# A nanobody against a Flavobacterium head decoration protein

The surface that the binder covers is formed mostly by β-strands, with a contribution from one loop, and it mixes hydrophobic, polar and positively charged side chains. It belongs to a head decoration protein from an unclassified Flavobacterium, and the sequence used here may be one domain of that protein. All structures and binding outcomes are model predictions, with no experimental measurement behind them.

Target sequence: MSRIIGSFYMKKTEDGNLQGEYTNNEQFTVSTENSVLLVAGPEPYLGEYATTWREPDKVMHARLIVSAISAKDTNTYAKYKLVWSDLNNVPIYEGEAILAEGLLIGHFVSLP

The binder is a 112-residue nanobody, with the starting sequence: EVQLVESGGGLVQAGGSLRLSCVASGITVRTSWLAWYRQPPGNERDWVATIIKKHIDYADSVKGRFTVSRDNAKNTLYLQMNSLEPEDTATYYCWDIFGDIWGQGTLVTVSS

Backbone model:
């Protein structure tokens, strides 16, 4: 089947959760995704989240892990890695993002 | 062993109210990622609501009429259903999302 490719932004809320919107190559509209913090990482956006988004026919539940992409010999978080996994911990989407204007802004692609 | 037991279903006239209970053992309701789903006769299971920590999300069709709550001392999840409509007729299930454990369900029938 065709690969889903999309873009998103996420904003960290006061309680440590993520609230965001996304779109993809199969929709004209923008949809929401809400992520509840399960395990905080060492930096504000890093961590493990229980995430929920709506598709036309159903609500999706997944585990989202946000980690840093950095060179080992620098202390810079230039990019973030995002991995969405189903409830059996099988990765279903992955993406990368930057932090800009207080938002995590990036892309995602479906995994086979 | 994780077990979820739903109760509180029954026959009610349109406009009425019911409160469903989901008693859990083997998990702690306070910290679990739990959901209510319903299966109308002859149809697929539909998402009703999800709760994790302080975050609660509802399907549009029940928002404003249904309320999820929990009693941590009794390790019980509740679904308060108000302004019931015949379209709410279904078997209602609670679901431990990470453990992938479903209860046996409780039947709600709303008559006109």
């Amino acid at each position: 089947m065709s690969r889903i490719i999309g873009s998103f932004y996420m904003k960290k809320t006061e309680d440590g959760n993520l609230q965001g919107e996304y779109t993809n190559n199969e929709q004209f509209t923008v949809s929401t995704e809400n992520s509840v913090l399960l395990v905080a990482g060492p930096e504000p956006y890093l961590g493990e989240y229980a995430t929920t988004w709506r598709e036309p026919d159903k609500v999706m539940h997944a585990r989202l892990i946000v980690s840093a992409i950095s060179a080992k010999d620098t202390n810079t978080y230039a990019k973030y890695k995002l991995v969405w996994s189903d409830l059996n911990n099988v990765p279903i989407y992955e993406g990368e993002a930057i932090l800009a204007e207080g938002l995590l802004i990036g892309h995602f692609v479906s995994l086979p | 062993e994780v077990q979820l037991v739903e109760s509180g279903g029954g026959l009610v006239q349109a406009g009425g109210s019911l409160r469903l209970s989901c008693v859990a053992s083997g998990i702690t309701v306070r910290t679990s990622w739990l959901a209510w789903y319903r299966q109308p006769p002859g149809n697929e299971r539909d998402w009703v609501a999800t709760i994790i920590k302080k975050h609660i999300d509802y399907a549009d069709s029940v928002k404003g009429r249904f309320t999820v709550s929990r009693d941590n001392a009794k390790n019980t999840l509740y679904l308060q259903m108000n302004s019931l409509e015949p379209e709410d007729t279904a078997t209602y299930y609670c679901w431990d999302i990470f453990g992938d454990i479903w209860g046996q369900g409780t039947l709600v029938t709303v008559s006109s």

Residues are numbered sequentially along each chain, not by an antibody numbering scheme. Each mutant is built on the running best and compared with it. Initially that is the starting design, which the model cannot place on the target with confidence.

## The CDR2 and CDR3 loops

The mutant D57->S + W95->Y scores below the starting design. It removes a negative charge from CDR2 and shrinks an aromatic side chain in CDR3. Neither design has a reliable binding mode, so no contact explains the decline, and the two mutations cannot be judged separately.

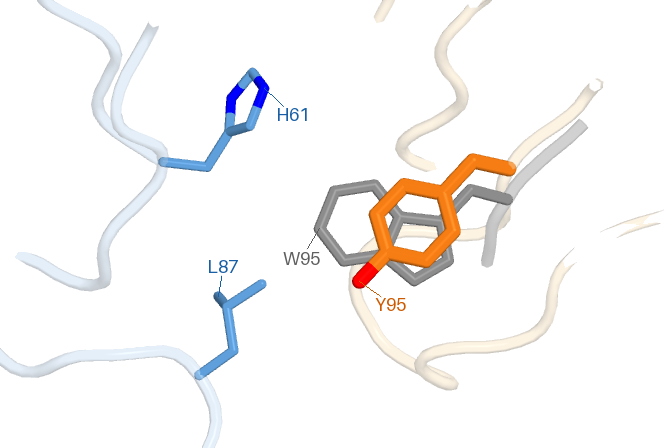
W95->Y is shown with target H61 and L87, with the old side chain in gray, the new one in orange and the target's residues in blue. Here and below, any dashes link polar atoms that lie close in one sampled model; the discussion ignores those that don't recur across predictions.

I52->P + I97->T also comes out behind in the prediction. Proline restricts the CDR2 backbone and removes an amide hydrogen, while threonine makes a hydrophobic CDR3 position more polar. Either could be costly, but the binder's placement remains too uncertain to tell.

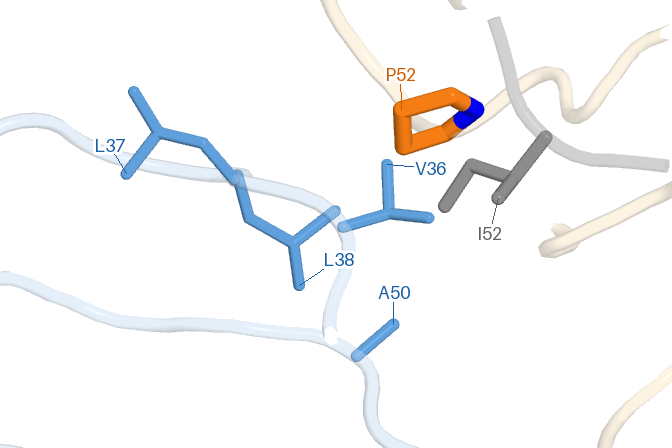
I52->P is shown with target V36, L37, L38 and A50.

The single mutant I52->A ranks lower than the starting design. Trimming isoleucine to a methyl group removes most of its hydrophobic surface. That surface may be useful, although there are no dependable contacts to confirm it.

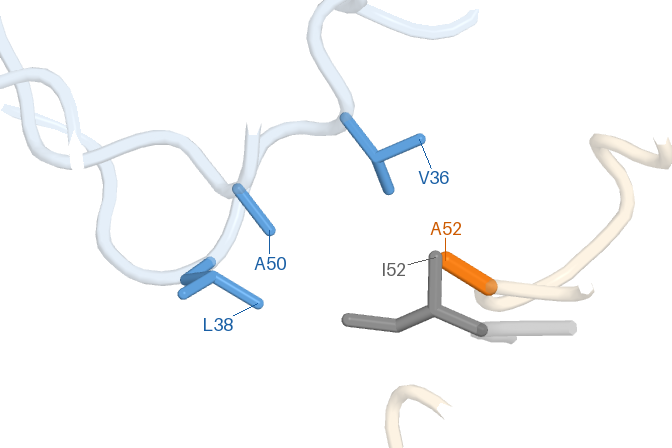
I52->A is shown with target V36, L38 and A50.

With W95->Y + F98->Y, the design is inferior by the score. Both CDR3 positions stay aromatic and gain a hydroxyl group, which is costly to bury without a hydrogen-bonding partner. The complex is still poorly defined, leaving the cause open.

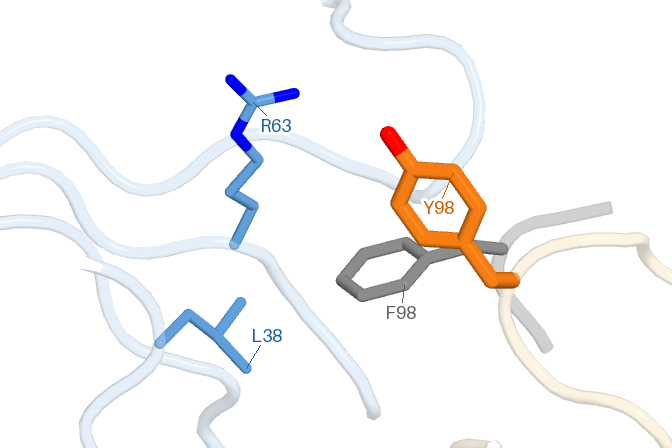
F98->Y is shown with target L38 and R63.

W95->M + I97->S scores below the starting design as well. A flexible chain replaces the rigid indole, and a small polar residue replaces isoleucine. CDR3 thus offers less hydrophobic surface, but the model settles on no interface against which to assess that loss.

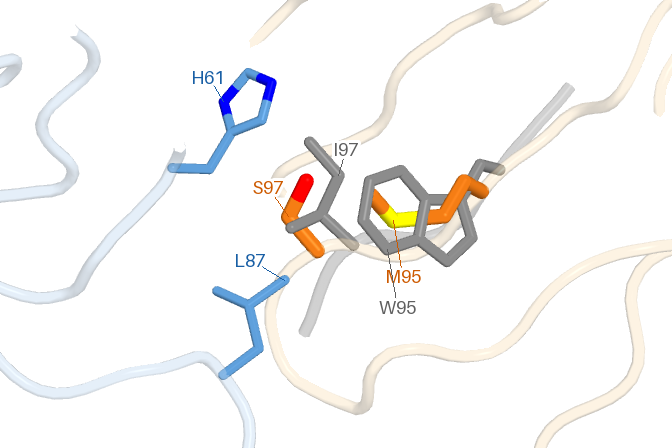
I97->S and W95->M are shown with target H61 and L87.

I52->Y comes out behind in the prediction, again without a trustworthy placement. At this stage, a large aromatic side chain at binder position 52 helps no more than a very small one does. The starting design remains the running best.

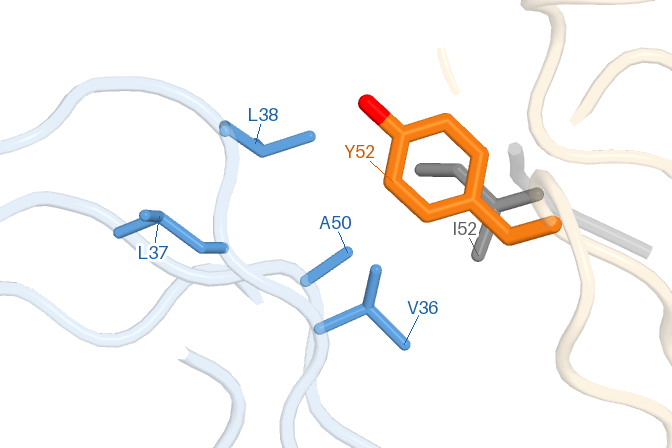
I52->Y is shown with target V36, L37, L38 and A50.

## The middle of CDR2

H55->W ranks higher than the starting design and becomes the running best. The model now places the binder confidently, with W55 lying against target N34, V36 and T52. Indole is broader and more hydrophobic than the imidazole of histidine, and it plausibly anchors CDR2 by covering these short side chains together.

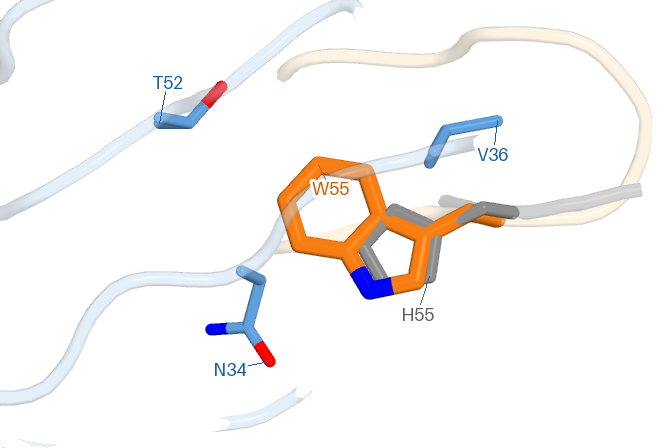
H55->W is shown with target N34, V36 and T52.

I52->V, made on this W55 design, scores far below it. Binder I52 rests against target V36, whereas the valine mutant has no reliable placement. Valine is only one carbon smaller, and the contacts do not explain so large an effect. The modelled interface may still be marginal enough for small changes to upset it.

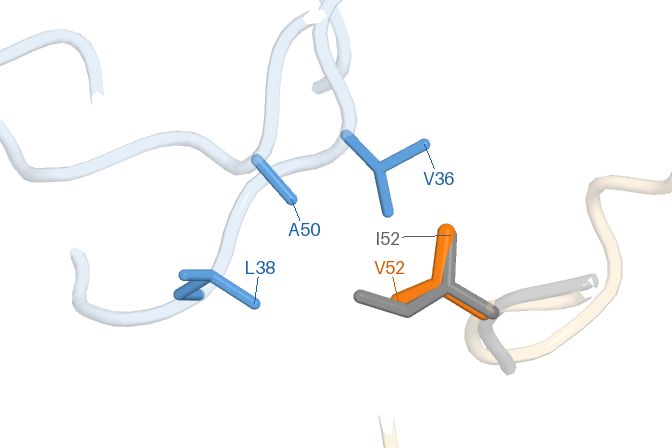
I52->V is shown with target V36, L38 and A50.

The mutant I52->K + F98->L is predicted to destabilize the complex severely. In the running best, binder I52 meets target V36, and binder F98 lies against target L38 and R63. The mutant puts a charge at the first contact and removes the aromatic ring from the second, and the binding mode becomes uncertain. Either change could be responsible.

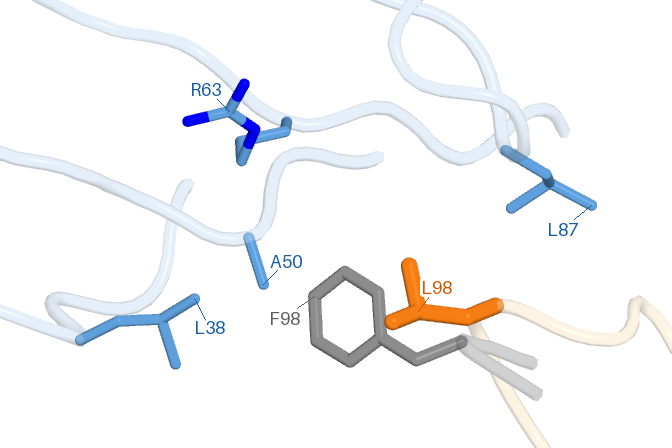
F98->L is shown with target L38, A50, R63 and L87.

K53->V ranks far lower than the running best. Binder K53 forms a hydrogen bond to the backbone of target L37, and with valine the model no longer finds a convincing complex. A short, branched hydrocarbon has neither the reach nor the donor group of lysine, which may account for the loss.

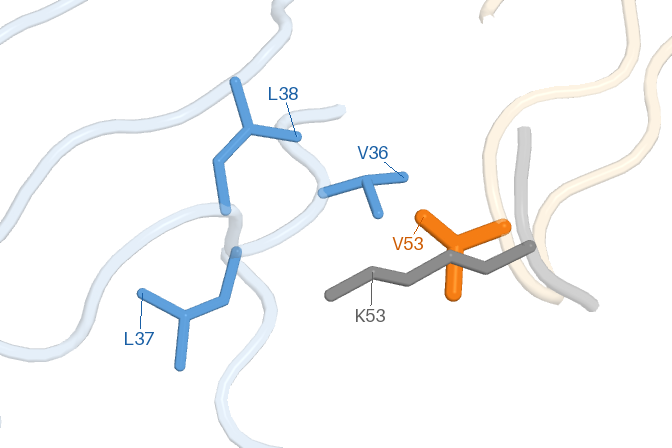
K53->V is shown with target V36, L37 and L38, with the mutant overlaid on the earlier design's pose.

For I52->F, the prediction comes out far behind. The isoleucine contact with target V36 gives way to an uncertain placement. Phenylalanine is hydrophobic too, so its size or flat shape is the likelier problem, in keeping with the earlier tyrosine result.

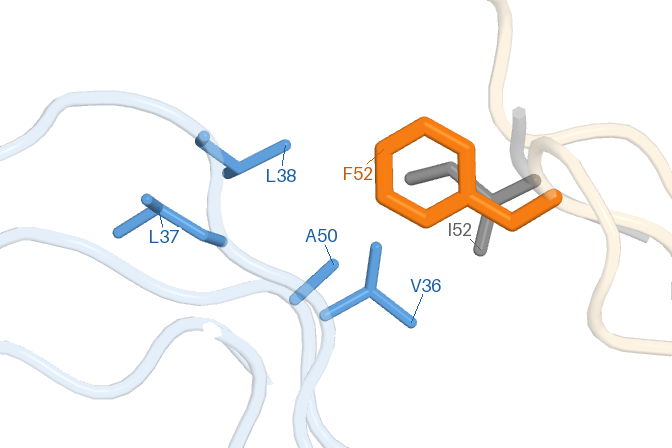
I52->F is shown with target V36, L37, L38 and A50.

W55->L is greatly inferior by the score. Tryptophan spans target N34, V36 and T52, while leucine, like the original histidine, yields no well-defined complex. Neither a smaller ring nor a branched aliphatic chain suffices, which suggests that this patch needs the broad face of the indole.

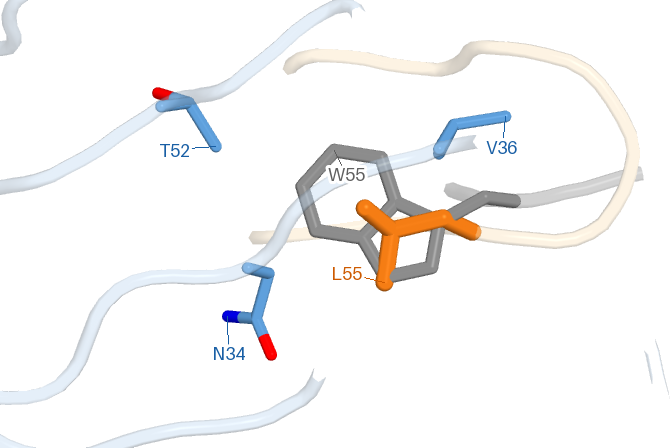
W55->L is shown with target N34, V36 and T52.

## CDR2 and CDR3 along the target strands

K53->S + Y58->N scores far below the running best, which is still the W55 design. The original residues both make hydrogen bonds involving backbone atoms, binder K53 with target L37 and binder Y58 with target R54. The mutant cannot be placed reliably. Serine, like valine, may be too short to stand in for lysine, but the loss of the tyrosine ring could also contribute.

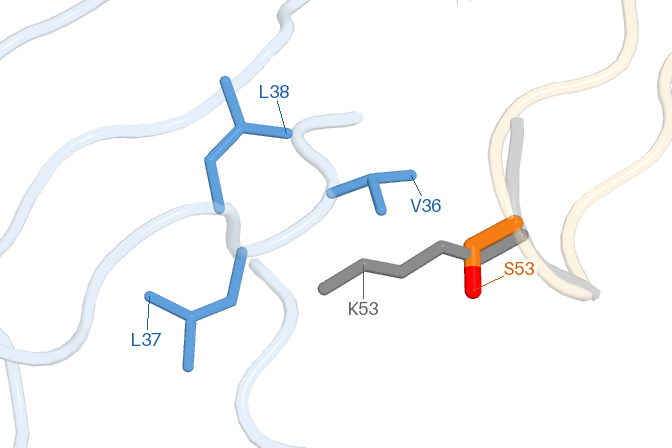
K53->S is shown with target V36, L37 and L38, with the mutant overlaid on the earlier design's pose.

Y58->F + I97->D ranks much lower than the running best. Binder Y58 has its backbone hydrogen bond with target R54, and binder I97 sits against target H61 and L87, but the mutant has no dependable binding mode. Phenylalanine could in principle keep a backbone bond, so a carboxylate at a hydrophobic contact is the more likely cause. The pair does not establish this.

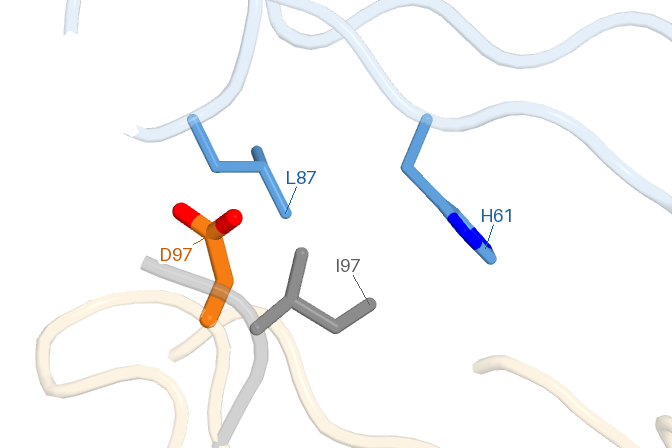
I97->D is shown with target H61 and L87, with the mutant overlaid on the earlier design's pose.

## CDR1 and the neighboring loops

W33->F + I97->V scores far above the W55 design and becomes the running best. In CDR1, W33 touches target A50, T51, H61 and A62, and F33 keeps only A50 and H61. In CDR3, V97 keeps target H61 but gives up the contact that isoleucine makes with L87.

Although both mutated residues touch less of the target, binder Y37, T50 and W95 all gain contact with target H61. The smaller side chains may let the nanobody settle more closely around this histidine, bringing in the framework through Y37. Neither mutation is tested alone, so the gain belongs to the pair.

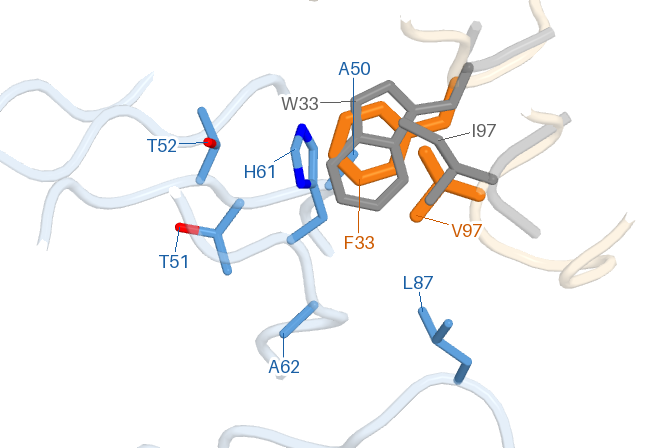
W33->F and I97->V are shown with target A50, T51, T52, H61, A62 and L87.

I52->V, now made on the design carrying F33, W55 and V97, comes out ahead in the prediction and is carried forward. Binder V52 rests against target V36 just as isoleucine does, so no new contact explains the gain. The same mutation ranks far lower when W33 and I97 are present. Its effect therefore depends on the rest of the binder, perhaps because the altered fit around target H61 favors a slightly smaller side chain here.

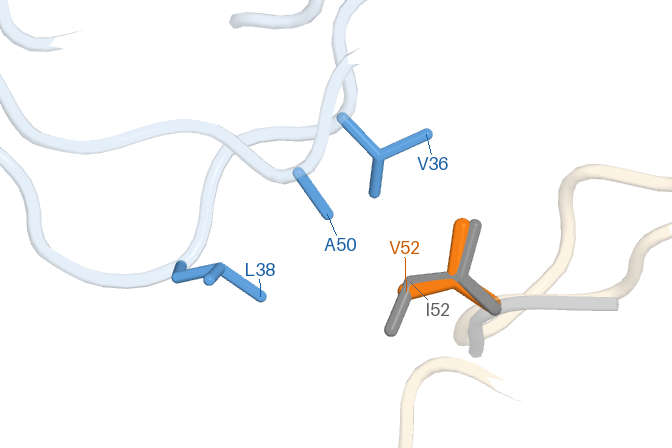
I52->V is shown with target V36, L38 and A50.

F33->L is predicted to destabilize the complex substantially relative to the V52 design. Leucine still reaches target H61 but loses A50. The effect also spreads, as binder Y37 and T50 lose contact with target H61 and binder D100 with target L87. A flat ring at position 33 appears to support the surrounding interface in a way that leucine cannot.

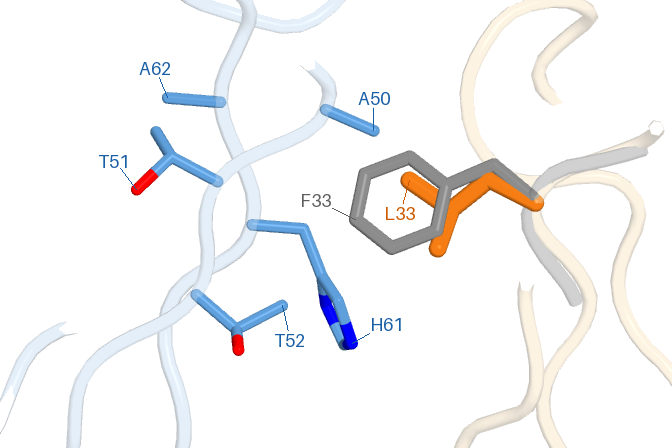
F33->L is shown with target A50, T51, T52, H61 and A62.

F98->N ranks far lower than the running best. Binder F98 lies against target L38, A50, A62 and the side of R63, whereas asparagine only grazes target L38 and L87. A small polar amide probably leaves this largely hydrophobic patch poorly covered. The earlier tyrosine and leucine mutants also point toward keeping phenylalanine, though each includes a second mutation.

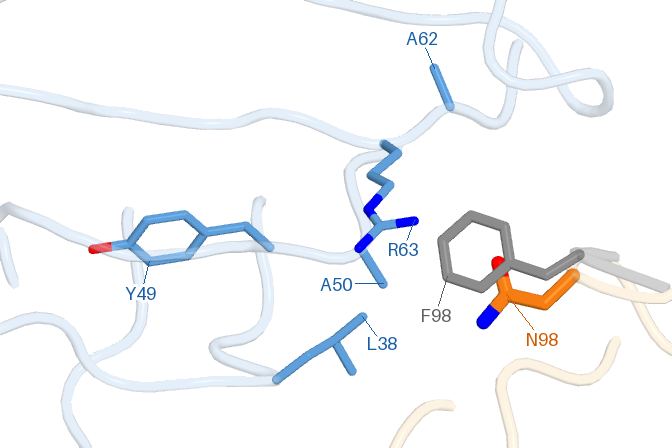
F98->N is shown with target L38, Y49, A50, A62 and R63.

## The interface as a whole

The best design overall carries W33->F + I52->V + H55->W + I97->V. It ranks far higher than the starting design, and its interface is predicted with confidence.

Its sequence is: EVQLVESGGGLVQAGGSLRLSCVASGITVRTSFLAWYRQPPGNERDWVATIVKKWIDYADSVKGRFTVSRDNAKNTLYLQMNSLEPEDTATYYCWDVFGDIWGQGTLVTVSS

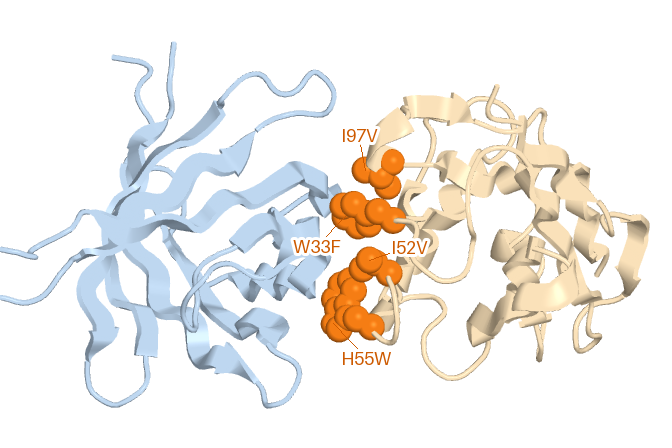
The whole final complex is shown with the target in pale blue, the binder in pale orange and the side chains that differ from the start as orange spheres.

The predictions favor a binder that surrounds target H61 with aromatic and compact side chains. Binder F33, Y37, T50, W95 and V97 all touch it, and T50 adds a hydrogen bond. Phenylalanine at position 33 together with valine at 97 is the preferred combination. Nearby, binder W95 and D100 contact target L87.

Two further patches favor aromatic cover: tryptophan at binder position 55 over target N34, V36 and T52, and phenylalanine at 98 over target L38, A50, A62 and R63. Target V36 is best met by a modest, branched hydrophobic residue at binder position 52, with valine preferred only once F33 and V97 are in place.

Polar contacts complete the modelled interface. Lysine is favored at binder position 53, where it lies along target V36 and hydrogen-bonds to the backbone of L37. Target R54 forms salt bridges with binder D57 and D60 and a backbone hydrogen bond with binder Y58, while binder W47 lies against target R54 and V59. These contacts around R54 look worth keeping, though no single mutant tests them.

The predictions argue against leucine at binder positions 33 and 55, asparagine at 98, valine at 53, and alanine or aromatic rings at 52. Polar or charged residues at 97, and proline or lysine at 52, also fare poorly, but only as part of double mutants. A mutation rejected on a marginal interface can still merit another test after the surrounding fit changes.